A helical minibinder for a RelE/ParE family toxin

The starting design, a 94-residue minibinder, lay with its third, fourth and fifth helices against a type II toxin-antitoxin system RelE/ParE family toxin from Myxococcota.

Target sequence: MIVRFAPEARDAIREKRAWWENNRDKASSLFRDELREVVIKLRRAPREGQRYAVETGELVWRLLMPKTRTHVYYRIDAAGDVDVVTVWNAQGGTAPDFSP

Starting design: MSLAEIFEEIIRILRAQGEAGAELAEQFEEAYRAAKESPDPAKGYKAFKDALEDSIYPYDANLSFPIETLERVFELLSQAFELIKDKIEEEAAN

Structure prediction before any mutation:
Amino acid sequence: MIVRFAPEARDAIREKRAWWENNRDKASSLFRDELREVVIKLRRAPREGQRYAVETGELVWRLLMPKTRTHVYYRIDAAGDVDVVTVWNAQGGTAPDFSP
Amino acid sequence: MSLAEIFEEIIRILRAQGEAGAELAEQFEEAYRAAKESPDPAKGYKAFKDALEDSIYPYDANLSFPIETLERVFELLSQAFELIKDKIEEEAAN
């Protein structure tokens, strides 16, 4: 079983990591360290994340990165592999647009 | 362990992970060499750290490393980043 990152997810991760490094001097590594923990959780037990039902009825999953307050949204494919769709700020009450 | 010793262990582990691991190891070795040859040590180590971060976390999660191996590499990288951070701060303070 592997964890894949969609191009959008890779761009979002790179942007957030850079933000933490440039704007949180005393915690510059925090996003990197929490992402590592999420990758391990997804490799071990992806179905222990939170189920997140979008308006279309599709099943998407999410995990919280509590220190950096970021949700990781992902799908589990038929082979059991994980596809990370994006990362998203957990503060502010918004969610990614999953509409077609 | 010194930064050089930690980095050599990371490279050994990556090279053991097949072609994709060996390609990543070559990229890391090139970045380390460029950092050591930099005329500005603080900038060189910062660029090295950035190259490691850009290559290992989002992209290498797609590699089929055994989970214990991945955990070990992440642990070694965390140690390396702390030593790199300390060295950048030392150079900036002078």

The binder's third helix formed salt bridges with the target's R17, E21 and R32, its fourth met the target's N-terminal strand, and its fifth laid hydrophobic side chains against the target's R36, V39 and I40. All structures and effects on binding described here were computed, not measured. Each design was compared with its parent sequence, the best found up to that point.

The first design, N62W, P66Y and L70M, was predicted to bind far more weakly, and no reliable pose emerged. In the fourth helix, N62 had hydrogen-bonded to the backbone of the target's V3 and R4. Loop residue P66 had grazed the target's R43, and L70 had packed against its I40. The larger aromatic side chains may have been hard to accommodate.

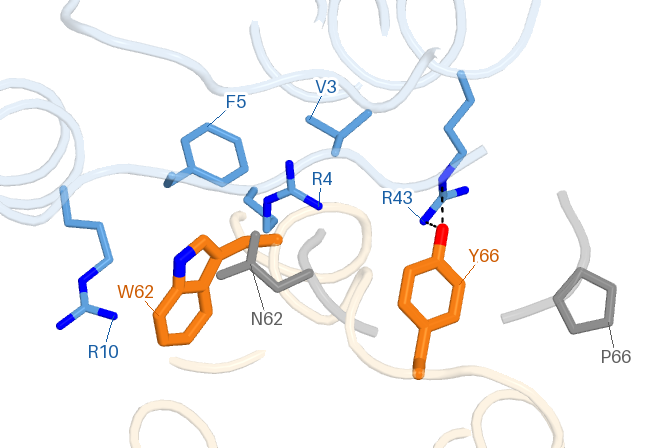
N62W and P66Y near the target's V3, R4 and R43, with old side chains gray, new ones orange and target residues blue. In every panel, a dashed line is a polar contact in that particular model; the text follows the consensus of the predictions, so the two can differ.

Combining D54T, P66E, E71D and F74A was predicted to be severely damaging, leaving the pose uncertain. Threonine lacked the charge with which D54 had paired with the target's R17, and aspartate shortened E71's reach toward its R44. Alanine removed the ring that had covered the target's R36, V39 and I40.

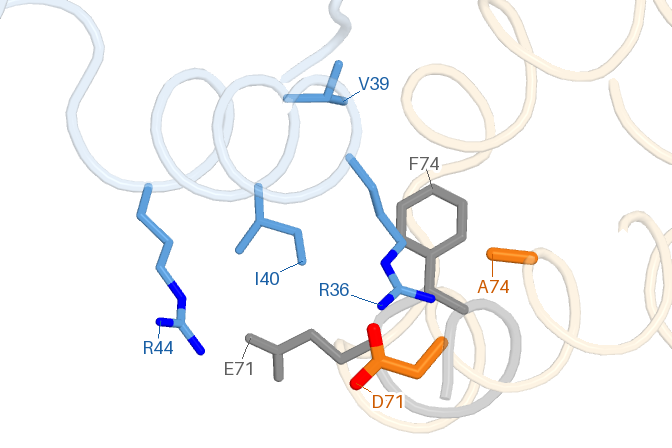
F74A and E71D beside the target's R36, V39, I40 and R44.

With Y57I, S64N, F65M and E68P, the modelled interaction got stronger and the pose shifted. Y57, in the third helix, had packed against the target's R32 and R36, whereas isoleucine lightly touched its F5, R10 and I13. N64 packed against the target's I2 and hydrogen-bonded to its R43, M65 retained a backbone hydrogen bond to that arginine, and P68 made no lasting contact. The binder's S78 gained a hydrogen bond to the target's R36, while Y59 let go of the target's R10 and R14. No substitution could be credited alone, and all four entered the parent sequence.

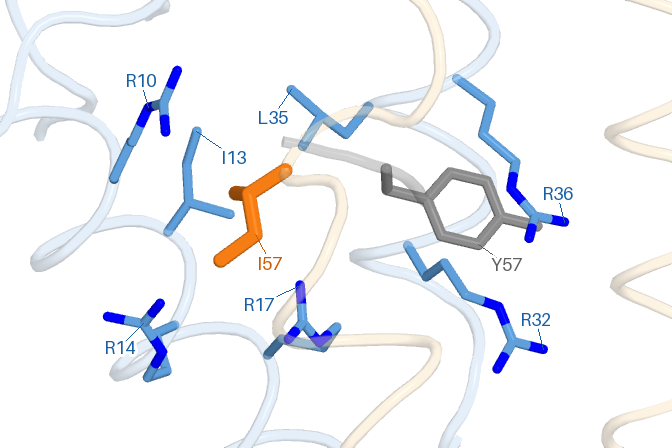
Y57I among the target's R10, I13, R32 and R36.

E53M, D60Q, M65W and K85L together were predicted to impair binding greatly, and the binder could not be placed with confidence. E53 had formed salt bridges with the target's R17 and R32, and D60 with its R43. Neutralizing both acids plausibly cost attraction to this basic surface.

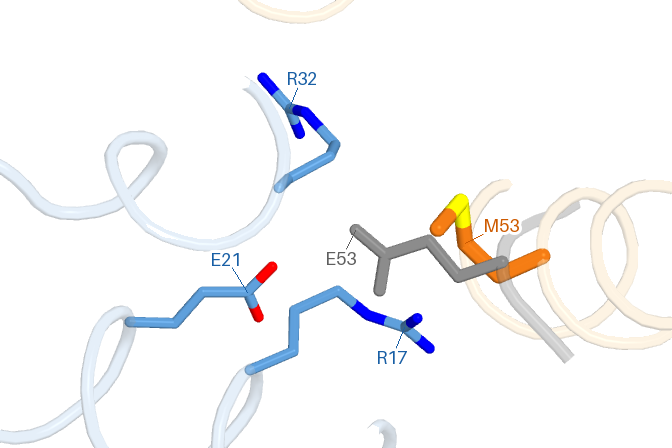
E53M, laid onto the parent's pose, with the target's R17, E21 and R32.

The combination K49R, D54E and L63V was predicted to be tolerated, with little net change. R49 only brushed the target's E21, which lysine had engaged in a salt bridge. E54 paired with the target's R14 but no longer its R17, and V63 made no steady contact. The parent sequence was retained.

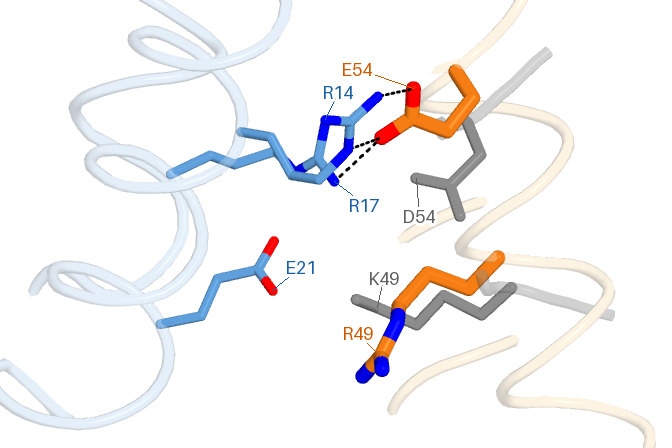
D54E and K49R near the target's R14, R17 and E21.

A design carrying E53D, M65E, L77Y and F81Y was predicted to bind much more weakly and had no dependable pose. Aspartate kept the charge at position 53 but may have been too short to span the target's R17 and R32. The tyrosines added polar hydroxyls to the fifth helix, where L77 had grazed the target's R36 and F81 had rested on its R32.

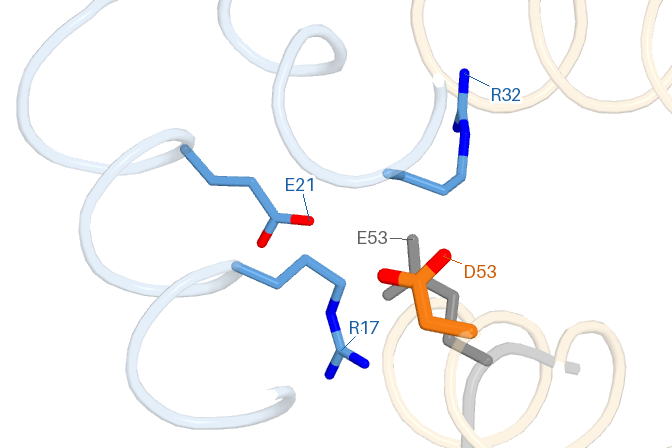
E53D beside the target's R17, E21 and R32.

E71R, F74E and L77F were predicted to be very harmful, with no convincing complex. Arginine put a positive charge where E71 had paired with the target's R44. Glutamate replaced a ring packed against the target's R36 and I40, perhaps a poor exchange even with an arginine nearby.

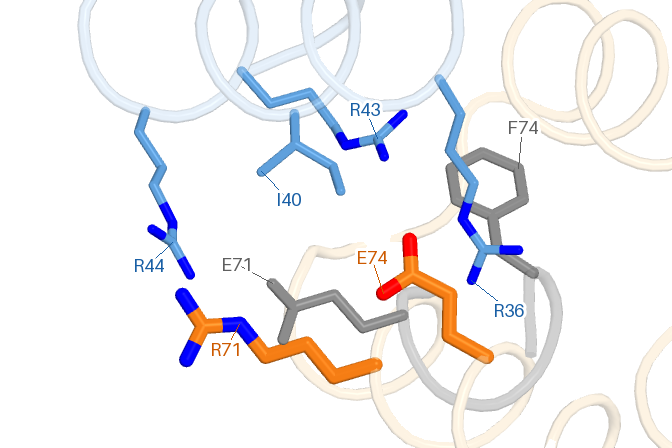
F74E and E71R with the target's R36, I40, R43 and R44.

The modelled interaction became far weaker with E53K, E71P and S78H, and the pose was unresolved. Lysine reversed the charge facing the target's R17 and R32. Proline removed the partner of the target's R44 and may have distorted the fifth helix, while histidine replaced a serine hydrogen-bonded to the target's R36.

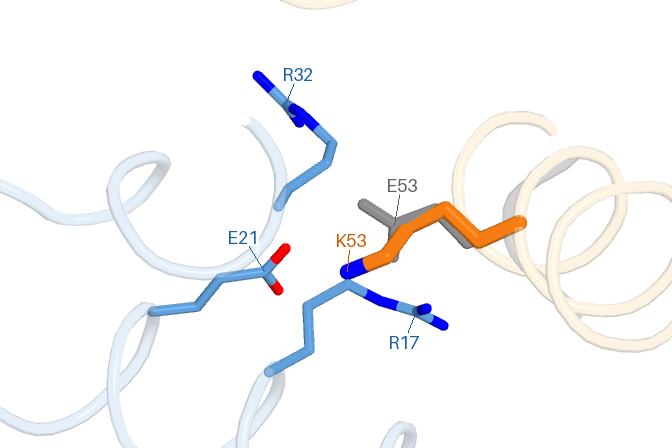
E53K, laid onto the parent's pose, near the target's R17, E21 and R32.

For I57K, E71I and F74D, the prediction was a large loss of binding, without a trustworthy pose. K57 brought positive charge to a site near the target's R10, I71 could not form a salt bridge with its R44, and D74 offered little nonpolar surface to its I40.

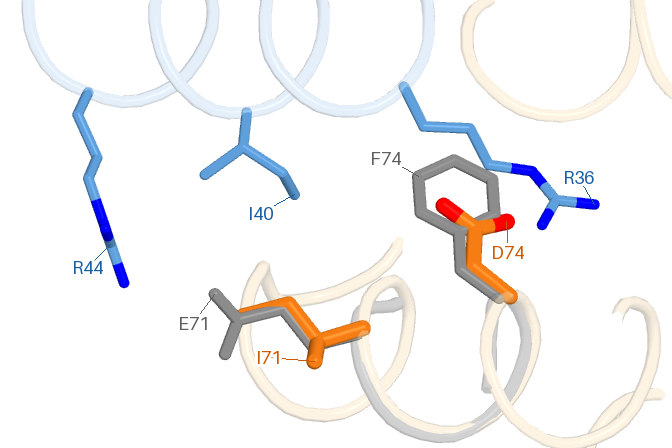
F74D and E71I, laid onto the parent's pose, beside the target's R36, I40 and R44.

The substitutions I57V, F74L and F81W were predicted to impair binding severely, and no pose was well supported. All three remained hydrophobic. The side chains facing the target's I13 and I40 shrank and the one facing its R32 grew, suggesting that shape mattered as well as polarity.

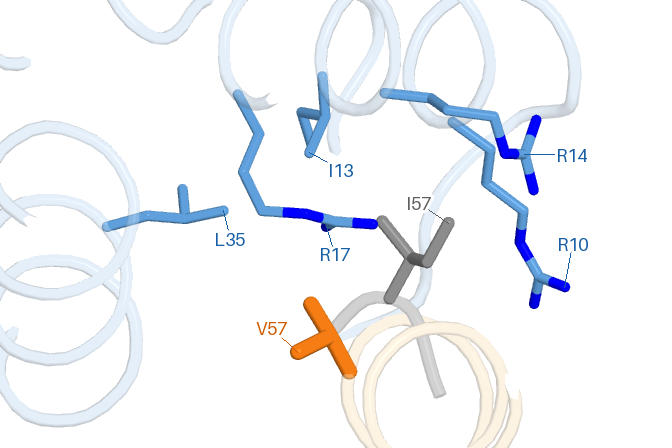
I57V, laid onto the parent's pose, near the target's R10, I13 and L35.

K49R, P58S and L63V were predicted to improve binding. R49 again only brushed the target's E21, but V63 now packed against its I2, and S58, replacing a loop proline with no steady contact, lightly touched its R10 and R14. The binder's F74 gained packing against the target's V39, although hydrogen bonds to the target's R36 were lost. K49R and L63V had given no gain alongside D54E, so a more flexible loop may have helped, but P58S was never tested alone. This design became the parent sequence.

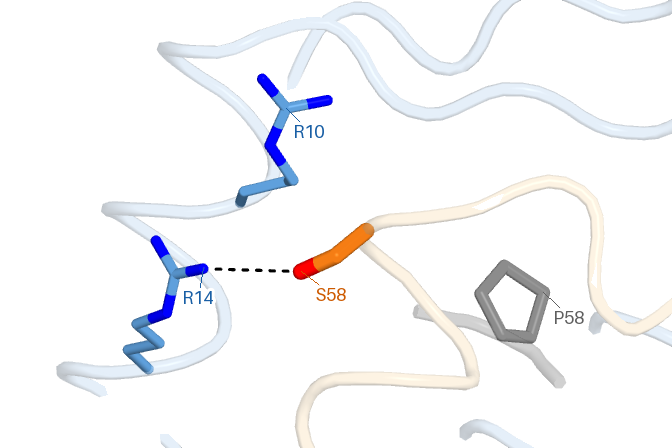
P58S near the target's R10 and R14, with the old binder laid onto the new pose.

Introducing F74M, S78E and F81K was predicted to be highly damaging, and left the binder's placement in doubt. The fifth helix lost the rings that had packed against the target's R32, R36, V39 and I40. Lysine also risked repulsion from the target's R32.

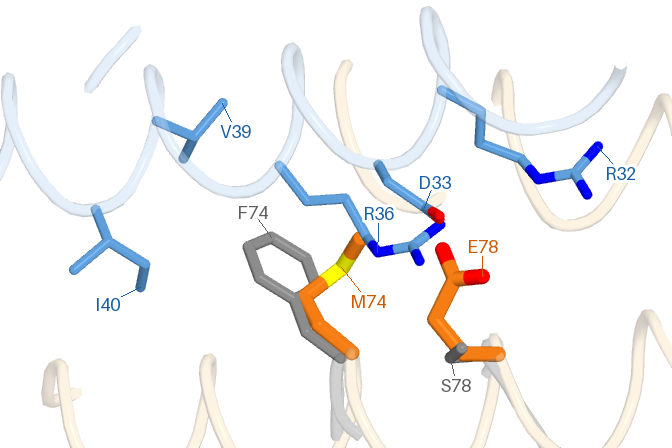
F74M and S78E, laid onto the parent's pose, with the target's R32, R36, V39 and I40.

With S58E, L70V, F81G and E82R, the binder was predicted to bind far more weakly, in a different pose. E58 packed against the target's F5 and formed a salt bridge with its R10, and V70 met its R36 in place of I40. Glycine lost F81's packing on the target's R32, and R82 made no steady contact. The new salt bridge evidently did not compensate for the other changes.

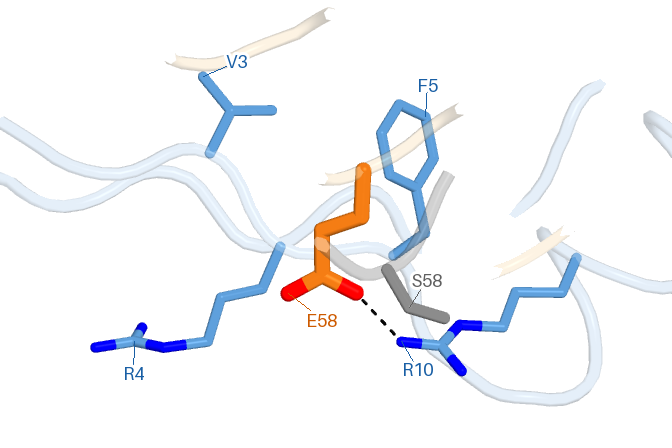
S58E near the target's F5 and R10, with the old binder laid onto the new pose.

E53L, I67T, E71L and F81W made the modelled interaction much weaker, and no reliable pose was found. The leucines could still offer packing, but not the salt bridges to the target's R17, R32 and R44. Threonine reduced the nonpolar surface that I67 had presented to the target's R43 and R44.

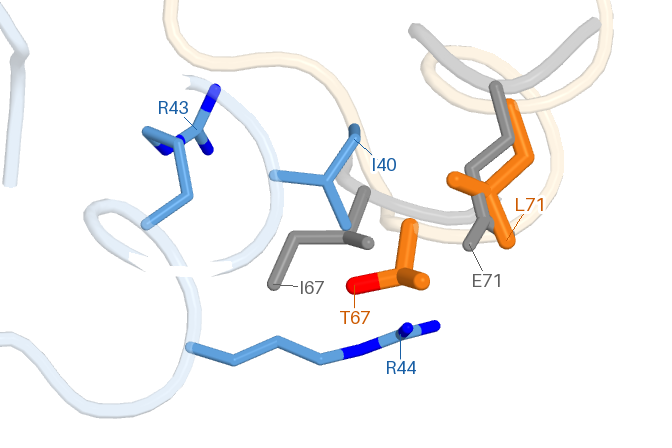
I67T and E71L, laid onto the parent's pose, beside the target's I40, R43 and R44.

The design with D54E, I67L and K85D was predicted to bind more tightly. E54 preserved the salt bridges to the target's R14 and R17, and L67, in the fifth helix, packed against its I40 and R44 instead of R43 and R44. Farther along that helix, K85 had only grazed the target's S28, whereas aspartate formed a salt bridge with its R32. The binder's I56 also gained contact with the target's L35. Better charge matching and packing may both have contributed, and all three substitutions joined the parent sequence.

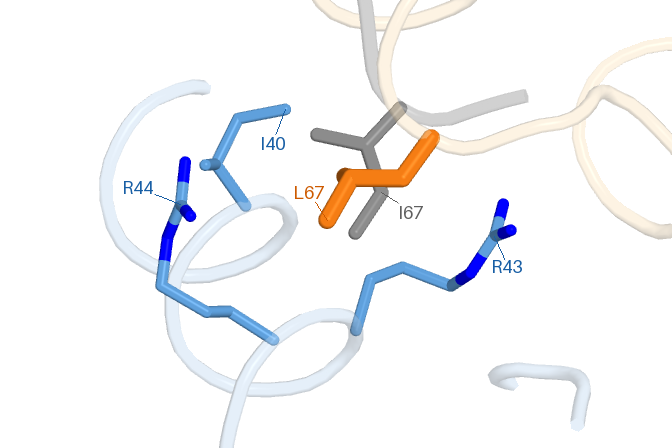
I67L with the target's I40, R43 and R44.

A42V, M65Q and S78A were predicted to be very harmful, yielding no credible pose. A42 had made no steady contact, S78 had only skimmed the target's R36, and M65 had bonded to its R43 through the backbone, which glutamine could also do. These contacts did not explain the loss.

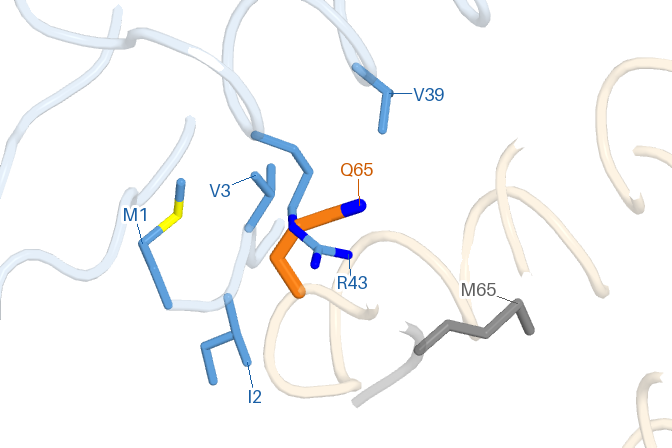
M65Q, laid onto the parent's pose, near the target's I2, V3, V39 and R43.

Predicted binding fell steeply with E53K, I57L and N64F, and the pose was indeterminate. Lysine again faced the target's R17 and R32, where repulsion was likely. Leucine altered the branching of a side chain now packed against the target's F5, R10 and I13, while N64 had no steady contact to lose.

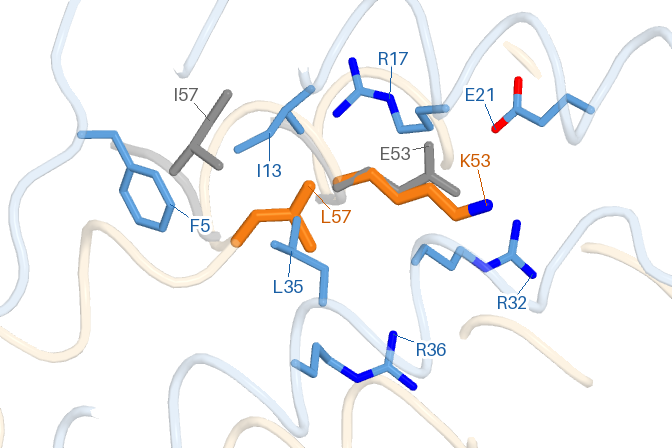
I57L and E53K, laid onto the parent's pose, among the target's F5, I13, R17 and R32.

Together, I56M, I57L, P66A and E71Q were predicted to impair binding greatly. M56 kept contact with the target's R36 but lost its L35. L57 lost the target's F5, although it still packed against R10 and I13 and made a backbone hydrogen bond to R10. Q71 stayed on the target's I40 without the salt bridge to R44, and A66, like proline, just grazed its R43. Several modest losses may have accumulated.

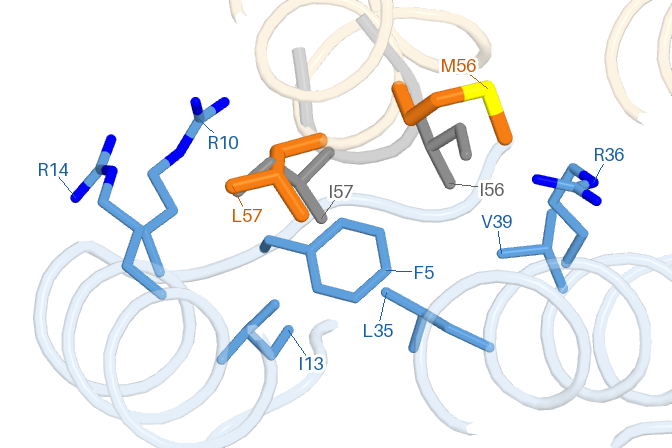
I57L and I56M near the target's F5, R10, I13, L35 and R36.

The modelled interaction got weaker with I57M, Y59K, P66T and F81I. M57 kept isoleucine's partners, and T66 still grazed the target's R43. However, K59 gave up tyrosine's packing against the target's R4, and I81 reached its R32 but no longer R36. Losing these rings may have outweighed gains elsewhere, including contact between the binder's I56 and the target's V39.

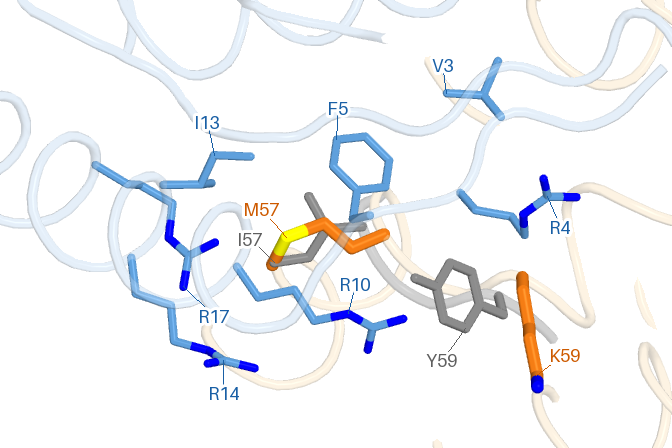
I57M and Y59K beside the target's R4, F5, R10 and I13.

The best design overall carried K49R, D54E, Y57I, P58S, L63V, S64N, F65M, I67L, E68P and K85D. It had a confidently modelled interface and was predicted to bind far more tightly than the starting design.

Final design: MSLAEIFEEIIRILRAQGEAGAELAEQFEEAYRAAKESPDPAKGYKAFRDALEESIISYDANVNMPLPTLERVFELLSQAFELIDDKIEEEAAN

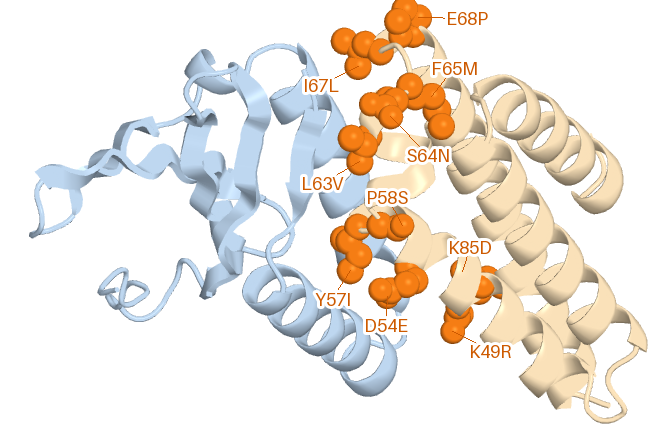
The final complex, with the target pale blue, the binder pale orange and side chains that differ from the start shown as orange spheres.

The predictions favored a binder that covered the target's hydrophobic residues and met the surrounding arginines with acids. The binder's E53 paired with the target's R17 and R32, E54 with its R14 and R17, E71 with its R44, and D85 with its R32. Among the nonpolar side chains, I56 covered the target's L35, I57 its F5 and I13, V63 its I2, and L67 and L70 its I40. Aromatic rings suited positions 59, 74 and 81, where they lay against the target's arginines, with F74 also covering its V39 and I40.

The predictions argued against neutralizing, reversing or shortening the glutamates at binder positions 53 and 71, and against replacing F74 or F81, even with other hydrophobic residues. They also favored keeping I57 and M65. Because substitutions always came in groups, these preferences were inferences, best supported where different replacements repeatedly accompanied weaker predicted binding.